Designing an antibody Fv against ribosomal protein uL24

This site on uL24, a large ribosomal subunit protein from Cytophagales, posed a problem of mixed chemistry. Its strands and loops put acidic and basic side chains among small polar and hydrophobic ones, so a binder had to cover surface without stranding a charge. The structures and outcomes described here all came from computation, and none was measured.

Target sequence: MAINKELPVKLHVKSGDTVKVIAGDERGKTGVIKSVNRVTQRVIVDGLNLVTKHNKPSAKSPQGGITKMEAPMHVSNVQAIDPKTGDRVRKAPVTKKA

Starting Fv: VH: QVQLQESGPGLVKPSETLSLTCTVSGFSLSDDSGHWVRQAPGKGLEWLGVIFIDENTNYNTPFTSRLTISVDTSKNQFSLKLSSVTAADTAVYYCARLDFQAFDHWGQGTLVTVSS VL: EIVLTQSPDFQSVTPKEKVTITCRASQSVGELLHWYQQKPDQSPKLLIKHASELESGIPSRFSGSGSGTDFTLTINSLEAEDAATYYCQQSTALPYTFGQGTKLEIK

This is the structural model for those sequences.
Amino acid sequence: MAINKELPVKLHVKSGDTVKVIAGDERGKTGVIKSVNRVTQRVIVDGLNLVTKHNKPSAKSPQGGITKMEAPMHVSNVQAIDPKTGDRVRKAPVTKKA
Amino acid sequence: QVQLQESGPGLVKPSETLSLTCTVSGFSLSDDSGHWVRQAPGKGLEWLGVIFIDENTNYNTPFTSRLTISVDTSKNQFSLKLSSVTAADTAVYYCARLDFQAFDHWGQGTLVTVSS
Amino acid sequence: EIVLTQSPDFQSVTPKEKVTITCRASQSVGELLHWYQQKPDQSPKLLIKHASELESGIPSRFSGSGSGTDFTLTINSLEAEDAATYYCQQSTALPYTFGQGTKLEIK
Repeated sequence: MAINKELPVKLHVKSGDTVKVIAGDERGKTGVIKSVNRVTQRVIVDGLNLVTKHNKPSAKSPQGGITKMEAPMHVSNVQAIDPKTGDRVRKAPVTKKA
Repeated sequence: QVQLQESGPGLVKPSETLSLTCTVSGFSLSDDSGHWVRQAPGKGLEWLGVIFIDENTNYNTPFTSRLTISVDTSKNQFSLKLSSVTAADTAVYYCARLDFQAFDHWGQGTLVTVSS
Repeated sequence: EIVLTQSPDFQSVTPKEKVTITCRASQSVGELLHWYQQKPDQSPKLLIKHASELESGIPSRFSGSGSGTDFTLTINSLEAEDAATYYCQQSTALPYTFGQGTKLEIK
């Protein structure tokens, strides 16, 4: 008897997808997903939803400073598109492994 | 400071696999994607592919069957393997960081020649 | 795939002149169009990001403009060191693509 230890997490997007933001301050902008968190159902879209981060001095950045980085946004706020046409595309469900 | 450095053999025989490593410092591959771009002698720039921070990949269409990009986050390195190479794969290979949707840092490039 | 077409392919210019290079995208890229300079035997160097944002450390004689499908890189007063090949690049959609390049030479 085969036991599936993972339940499918049905997300309509994956890393590398071009998406259009359909809600919030970035509404109408497009970009490429660089990360999907299936647990929180959030994505990081390259160059979108930028927040200002004040970095303390560290070994990586001895001066510290101010940087911008993409904040996660919920998958319900993005829509996968065909970048050539701008039309909505549908994604197959993704099987999650534990 | 951010730096990327390509390494690997400069000569590869036809039909074999081209293998390169990019060693990264000044940022973490857990925070930013790693990209490969190449330039044939006297020609323009050609984007090859990306490894994202969640380790998913995307490859330019001509390379989908031959290209593998992988990452070792603990070493802050990502790599390129291109199988079944021909003379058309002779190029300078760059690794690059995409930051805020632009390639702000590039490696110095390494010439790989495909020749018998 | 988004095709970027630069014009001209080549231009021979006199120092101090104003130089204009154009990039046309086959479909809208919004403002996600970037410009790079590449000198012989060197890596590309980011000049302009997001159509018009000058990268830190780049001389102010460089500027960019445009949105959508039509973009321009301008060098207001050409210096001898600006002899190079210039590329536009879009990051709106994978695969990322570059223009074919514009080579500038000094007379």

Binder residues are marked HC (heavy chain) or LC (light chain), and unmarked residues belong to the target. Numbering is sequential along each chain. Each design was made from, and compared with, the best so far, called the working design.

When HC L98T was introduced into the starting Fv, predicted binding weakened. The CDR-H3 leucine had only grazed target D46, and the threonine variant could not be placed reliably on the target. So slight a contact did not explain the loss, though leucine may have supported the loop's shape. The change was dropped.

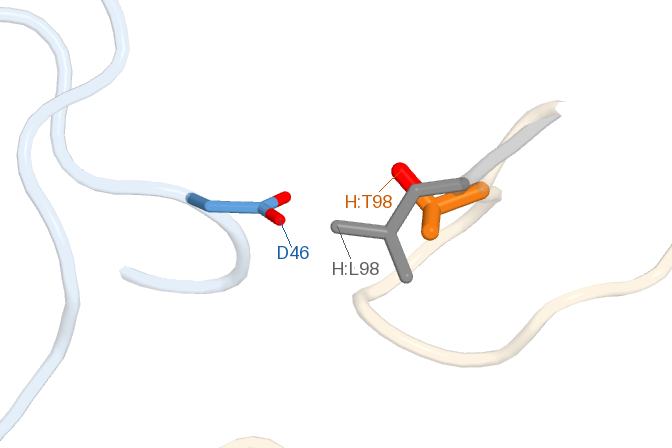
HC L98T near target D46, overlaid on the earlier pose, with the old side chain gray, the new one orange and the target blue. Here and below, any dashes link polar atoms that lie close in one sampled model; some don't hold up in repeat predictions, and the text doesn't count them.

The HC F100H variant showed improved binding in the prediction. In CDR-H3, phenylalanine had rested against target L50 and K68. Histidine kept only the L50 contact, while HC L98 settled against D46. A smaller, more polar ring may have better suited these partly charged surroundings. This became the working design.

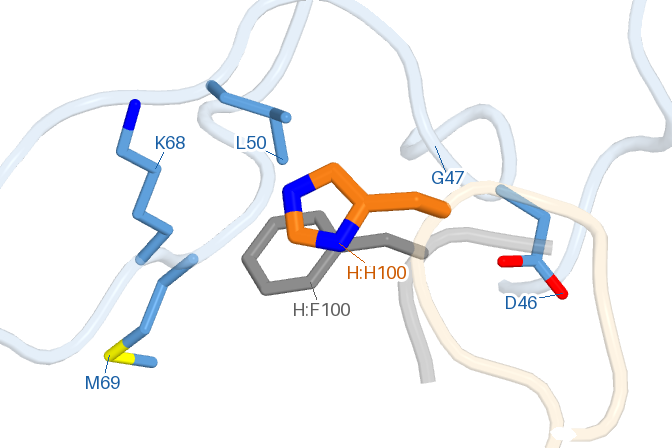
HC F100H with target D46, G47, L50, K68 and M69.

Following HC I53L, HC Y59F and LC T92F, the Fv was predicted to bind more strongly. In CDR-H2, HC L53 kept isoleucine's contact with target S35 and added both packing and a backbone-to-backbone hydrogen bond with K34. HC position 59 had no lasting contact before or after. In CDR-L3, LC F92 retained the backbone hydrogen bond to T18 and laid its ring against T18, T30, I81 and P83. Covering that fairly nonpolar patch plausibly helped, but no one change could be credited. All three were carried forward.

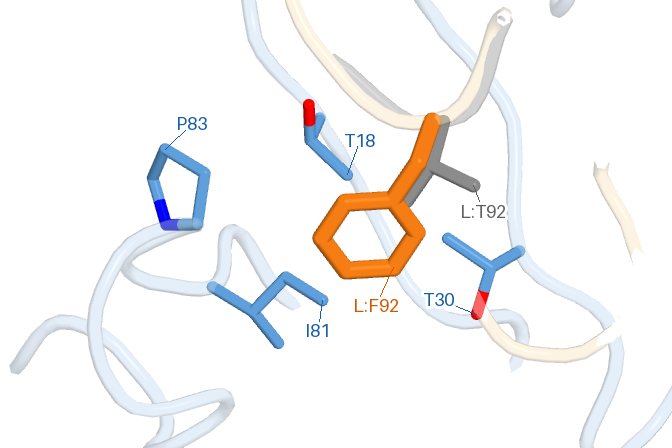
LC T92F with target T18, T30, I81 and P83.

When HC D31E, LC L94T and LC Y96R entered the working design, predicted binding fell sharply. HC D31 had formed a salt bridge with target K53 and touched M69, while LC L94 and LC Y96 had covered G16 and V32, respectively. No dependable arrangement emerged for the variant. Making two hydrophobic contacts polar or charged was a possible cause, though the longer acid could also have mattered. None was kept.

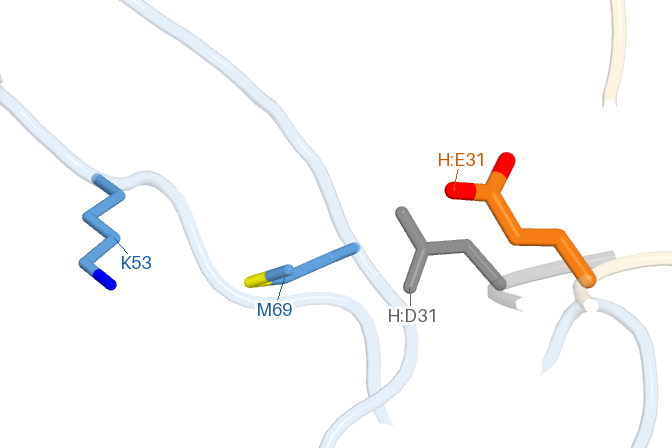
HC D31E with target K53 and M69.

The HC F52I variant showed greatly reduced predicted binding. The CDR-H2 phenylalanine had lain across target S15, G16 and K34, and with isoleucine the binding position became uncertain. Glycine leaves the backbone open to a flat ring, so a branched side chain was probably the wrong shape despite being hydrophobic. Phenylalanine stayed.

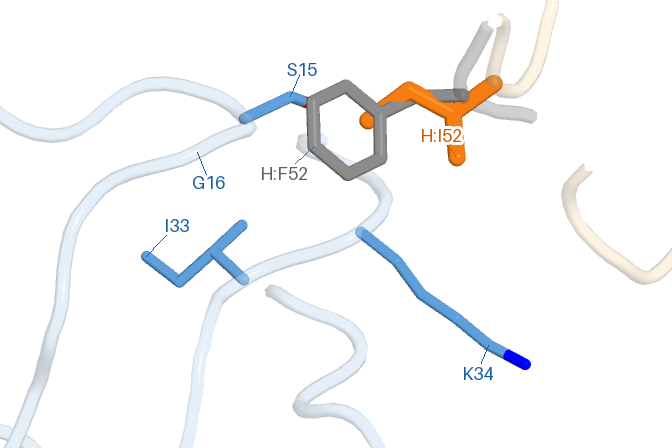
HC F52I overlaid on the earlier pose, with target S15, G16, I33 and K34.

Following HC Q101S, the Fv was expected to bind about as strongly as before. The CDR-H3 glutamine had hydrogen bonded to the backbones of target T30 and D46 and leaned on D46 and G47. Serine bonded only with D46, partly through its own backbone. HC H100 gained contact with K68, while LC L32 lost contact with T30. These shifts may have balanced out, and glutamine was retained.

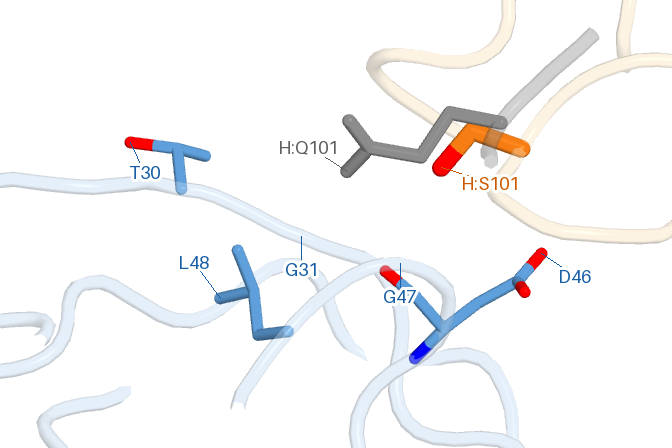
HC Q101S with target T30, G31, D46, G47 and L48.

When HC S28W was introduced, modelled binding was essentially unchanged. Serine in CDR-H1 had scarcely reached target K60, whereas tryptophan lay against it, and HC L98 lost its contact with D46. Extra surface at this apparently peripheral spot brought no net benefit, so the working design stood.

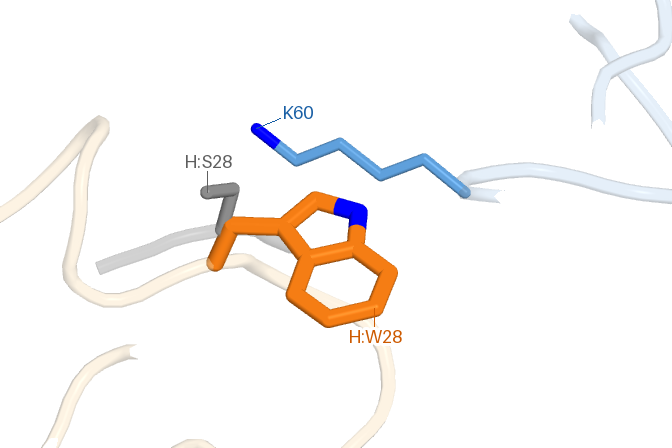
HC S28W with target K60.

The variant with HC D32N, HC S33T and HC L53V showed about the same predicted binding. Neutralizing HC D32 removed a salt bridge to target K34, but also a close approach to the like-charged E70. HC T33 gained contact with K34, HC V53 preserved leucine's interactions with K34 and S35, and HC L98 came away from D46. Gains and losses may have cancelled. The set was not adopted.

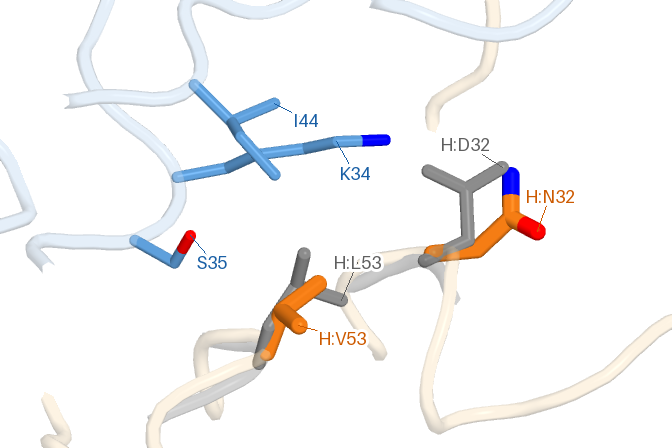
HC L53V and HC D32N with target K34, S35 and I44.

Following HC F52E, HC L98N and LC F92L, the Fv was predicted to bind far more weakly. These changes removed the ring over target S15, G16 and K34, the leucine beside D46, and the ring over T18, T30, I81 and P83. The resulting complex was too uncertain to interpret. Both HC positions had already proved sensitive alone, so the LC change's share remained unknown. All were discarded.

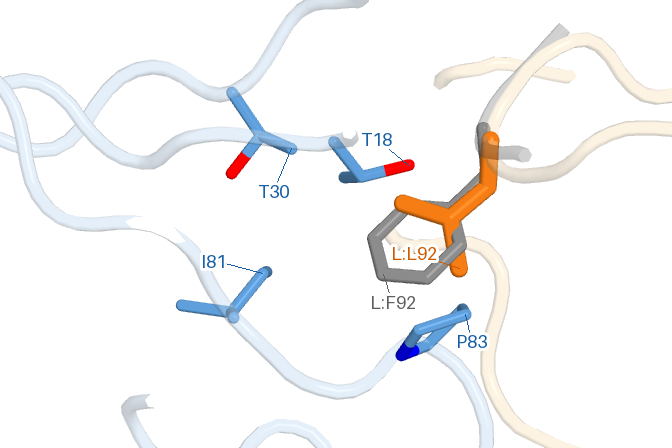
LC F92L overlaid on the earlier pose, with target T18, T30, I81 and P83.

When LC L94D was introduced, computed binding weakened severely. Leucine had sat against target G16, and the aspartate variant found no convincing placement. Burying a carboxylate against glycine, with no countercharge to repay the loss of water, was probably costly. Leucine remained.

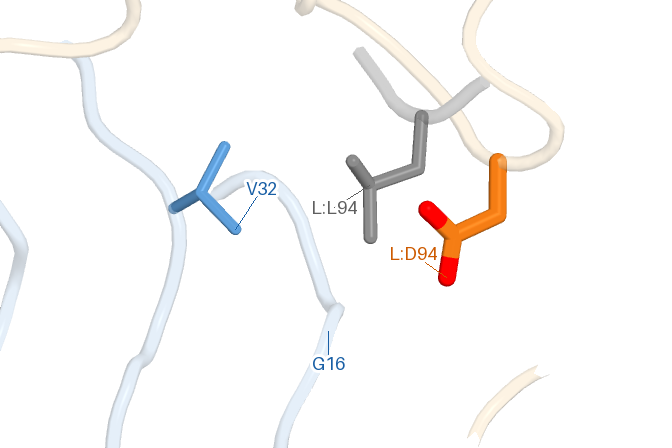
LC L94D with target G16 and V32.

The HC D99A variant showed improved predicted binding. The CDR-H3 aspartate had made no persistent contact, and alanine only brushed target D46. Next door, however, HC H100 and HC Q101 gained backbone hydrogen bonds to D46, and HC H100 also bonded to E70. Packing was lost between HC L98 and D46, HC H100 and L50, and LC Q27 and K84. Removing a negative charge probably let the loop engage the acidic patch more closely. This became the working design.

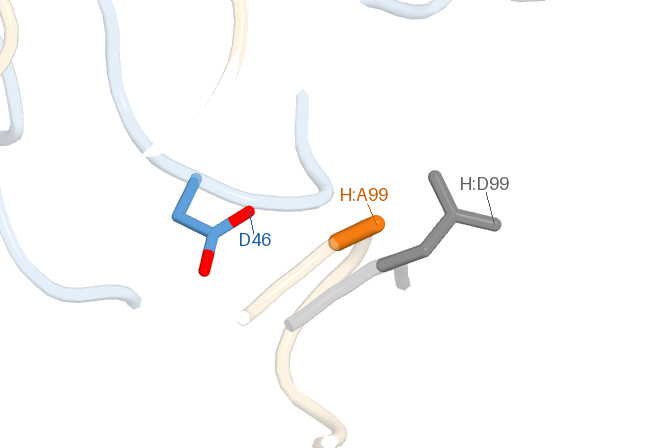
HC D99A with target D46.

Following HC Q101Y, modelled binding was about as strong as before. Tyrosine gave up glutamine's hydrogen bonds to the backbones of target T30 and D46, but formed one to the G47 backbone. It kept the packing against G47 and its own backbone bond to D46. As with serine, main-chain bonding may have explained the tolerance. The change was not kept.

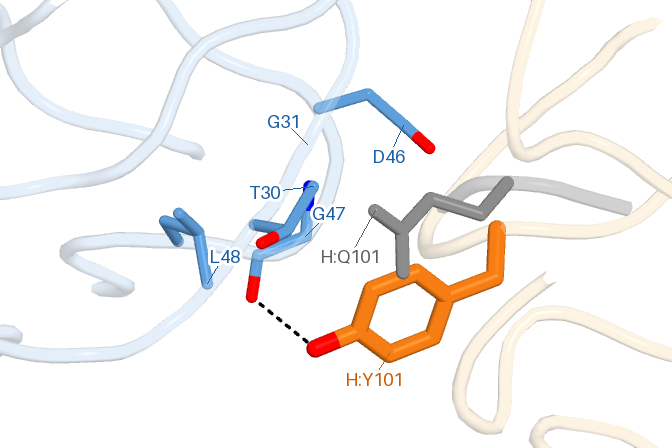
HC Q101Y with target T30, G31, D46, G47 and L48.

When LC F92E was introduced, predicted binding dropped steeply. The backbone hydrogen bond to target T18 survived, but the packing against T18 and T30 disappeared, and renewed contact between HC H100 and L50 did not compensate. This suggested that the patch preferred a nonpolar cover to a charge. Phenylalanine was retained.

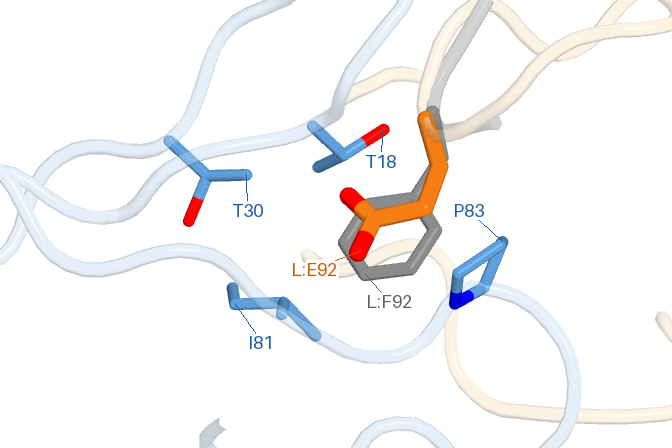
LC F92E with target T18, T30, I81 and P83.

The HC L53P variant showed essentially unchanged computed binding. Proline, which lacks an amide hydrogen, still touched target K34 but lost the backbone bond to it and the contact with S35. HC H100 also lost its bond to E70, and HC D32 came near the like-charged D46. The contacts did not explain why this cost so little. Leucine stayed.

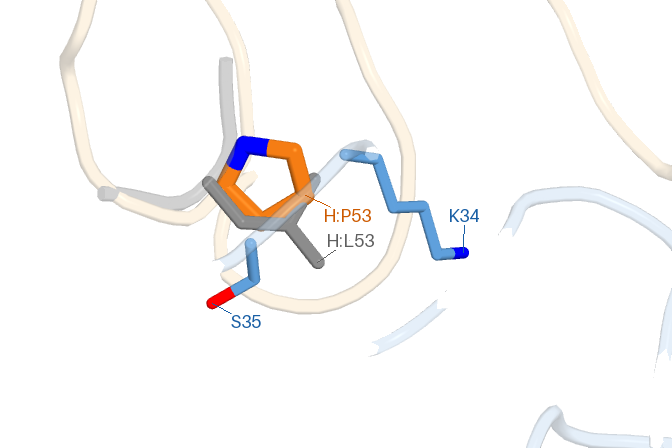
HC L53P with target K34 and S35.

Following HC N56E, LC L94F and LC Y96W, the Fv was expected to bind much more weakly. HC N56 had hardly met target S15, whereas glutamate contacted S15 and K96. The enlarged LC residues still covered G16 and V32. Elsewhere, HC H100 traded its E70 bond for contact with G47, HC Q101 lost its packing against G47, and LC F92 lost T30. HC L98 regained D46, which the like-charged HC D32 also approached. Added bulk may have shifted the interface, but the changes were not tested separately. None was carried forward.

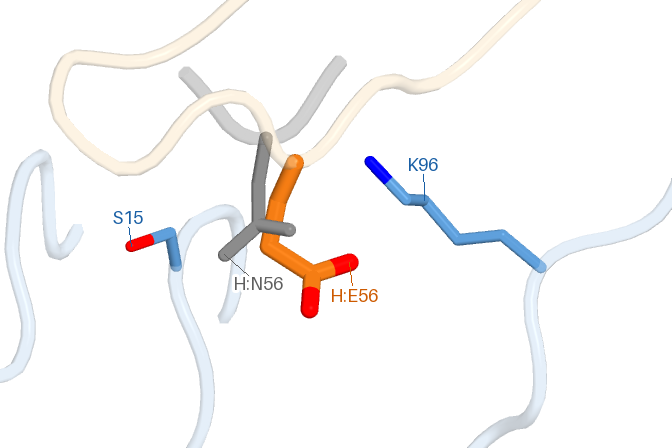
HC N56E with target S15 and K96.

The best design overall therefore carried HC I53L, HC Y59F, HC D99A, HC F100H and LC T92F. Its predicted binding was far better than that of the starting Fv, with moderate confidence in the modelled interface.

Final sequence: VH: QVQLQESGPGLVKPSETLSLTCTVSGFSLSDDSGHWVRQAPGKGLEWLGVIFLDENTNFNTPFTSRLTISVDTSKNQFSLKLSSVTAADTAVYYCARLAHQAFDHWGQGTLVTVSS VL: EIVLTQSPDFQSVTPKEKVTITCRASQSVGELLHWYQQKPDQSPKLLIKHASELESGIPSRFSGSGSGTDFTLTINSLEAEDAATYYCQQSFALPYTFGQGTKLEIK

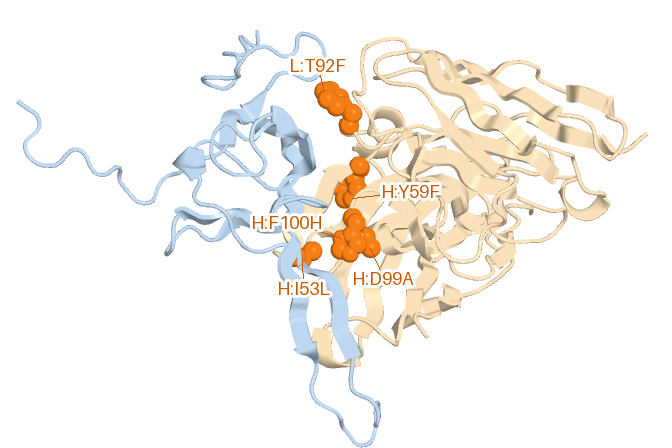
The final complex, with the target pale blue, the binder pale orange and side chains that differ from the start as orange spheres.

For this target, the predictions favored an aromatic ring at HC 52 over S15, G16, V32 and K34, another at LC 92 over T18 and T30, and leucine at LC 94 against G16. Facing the acidic D46 and E70, they favored a CDR-H3 with leucine at HC 98, a small neutral residue at HC 99 and histidine at HC 100. HC D54 supplied hydrogen bonds to S15 and the V36 backbone, but was never varied. HC 53 and HC 101 tolerated quite different side chains, and extra bulk at HC 28 gained nothing. The things to avoid were acids at HC 99, LC 92 or LC 94, loss of the HC 52 ring, a small polar residue at HC 98 and, less certainly, changing LC 94 and LC 96 together.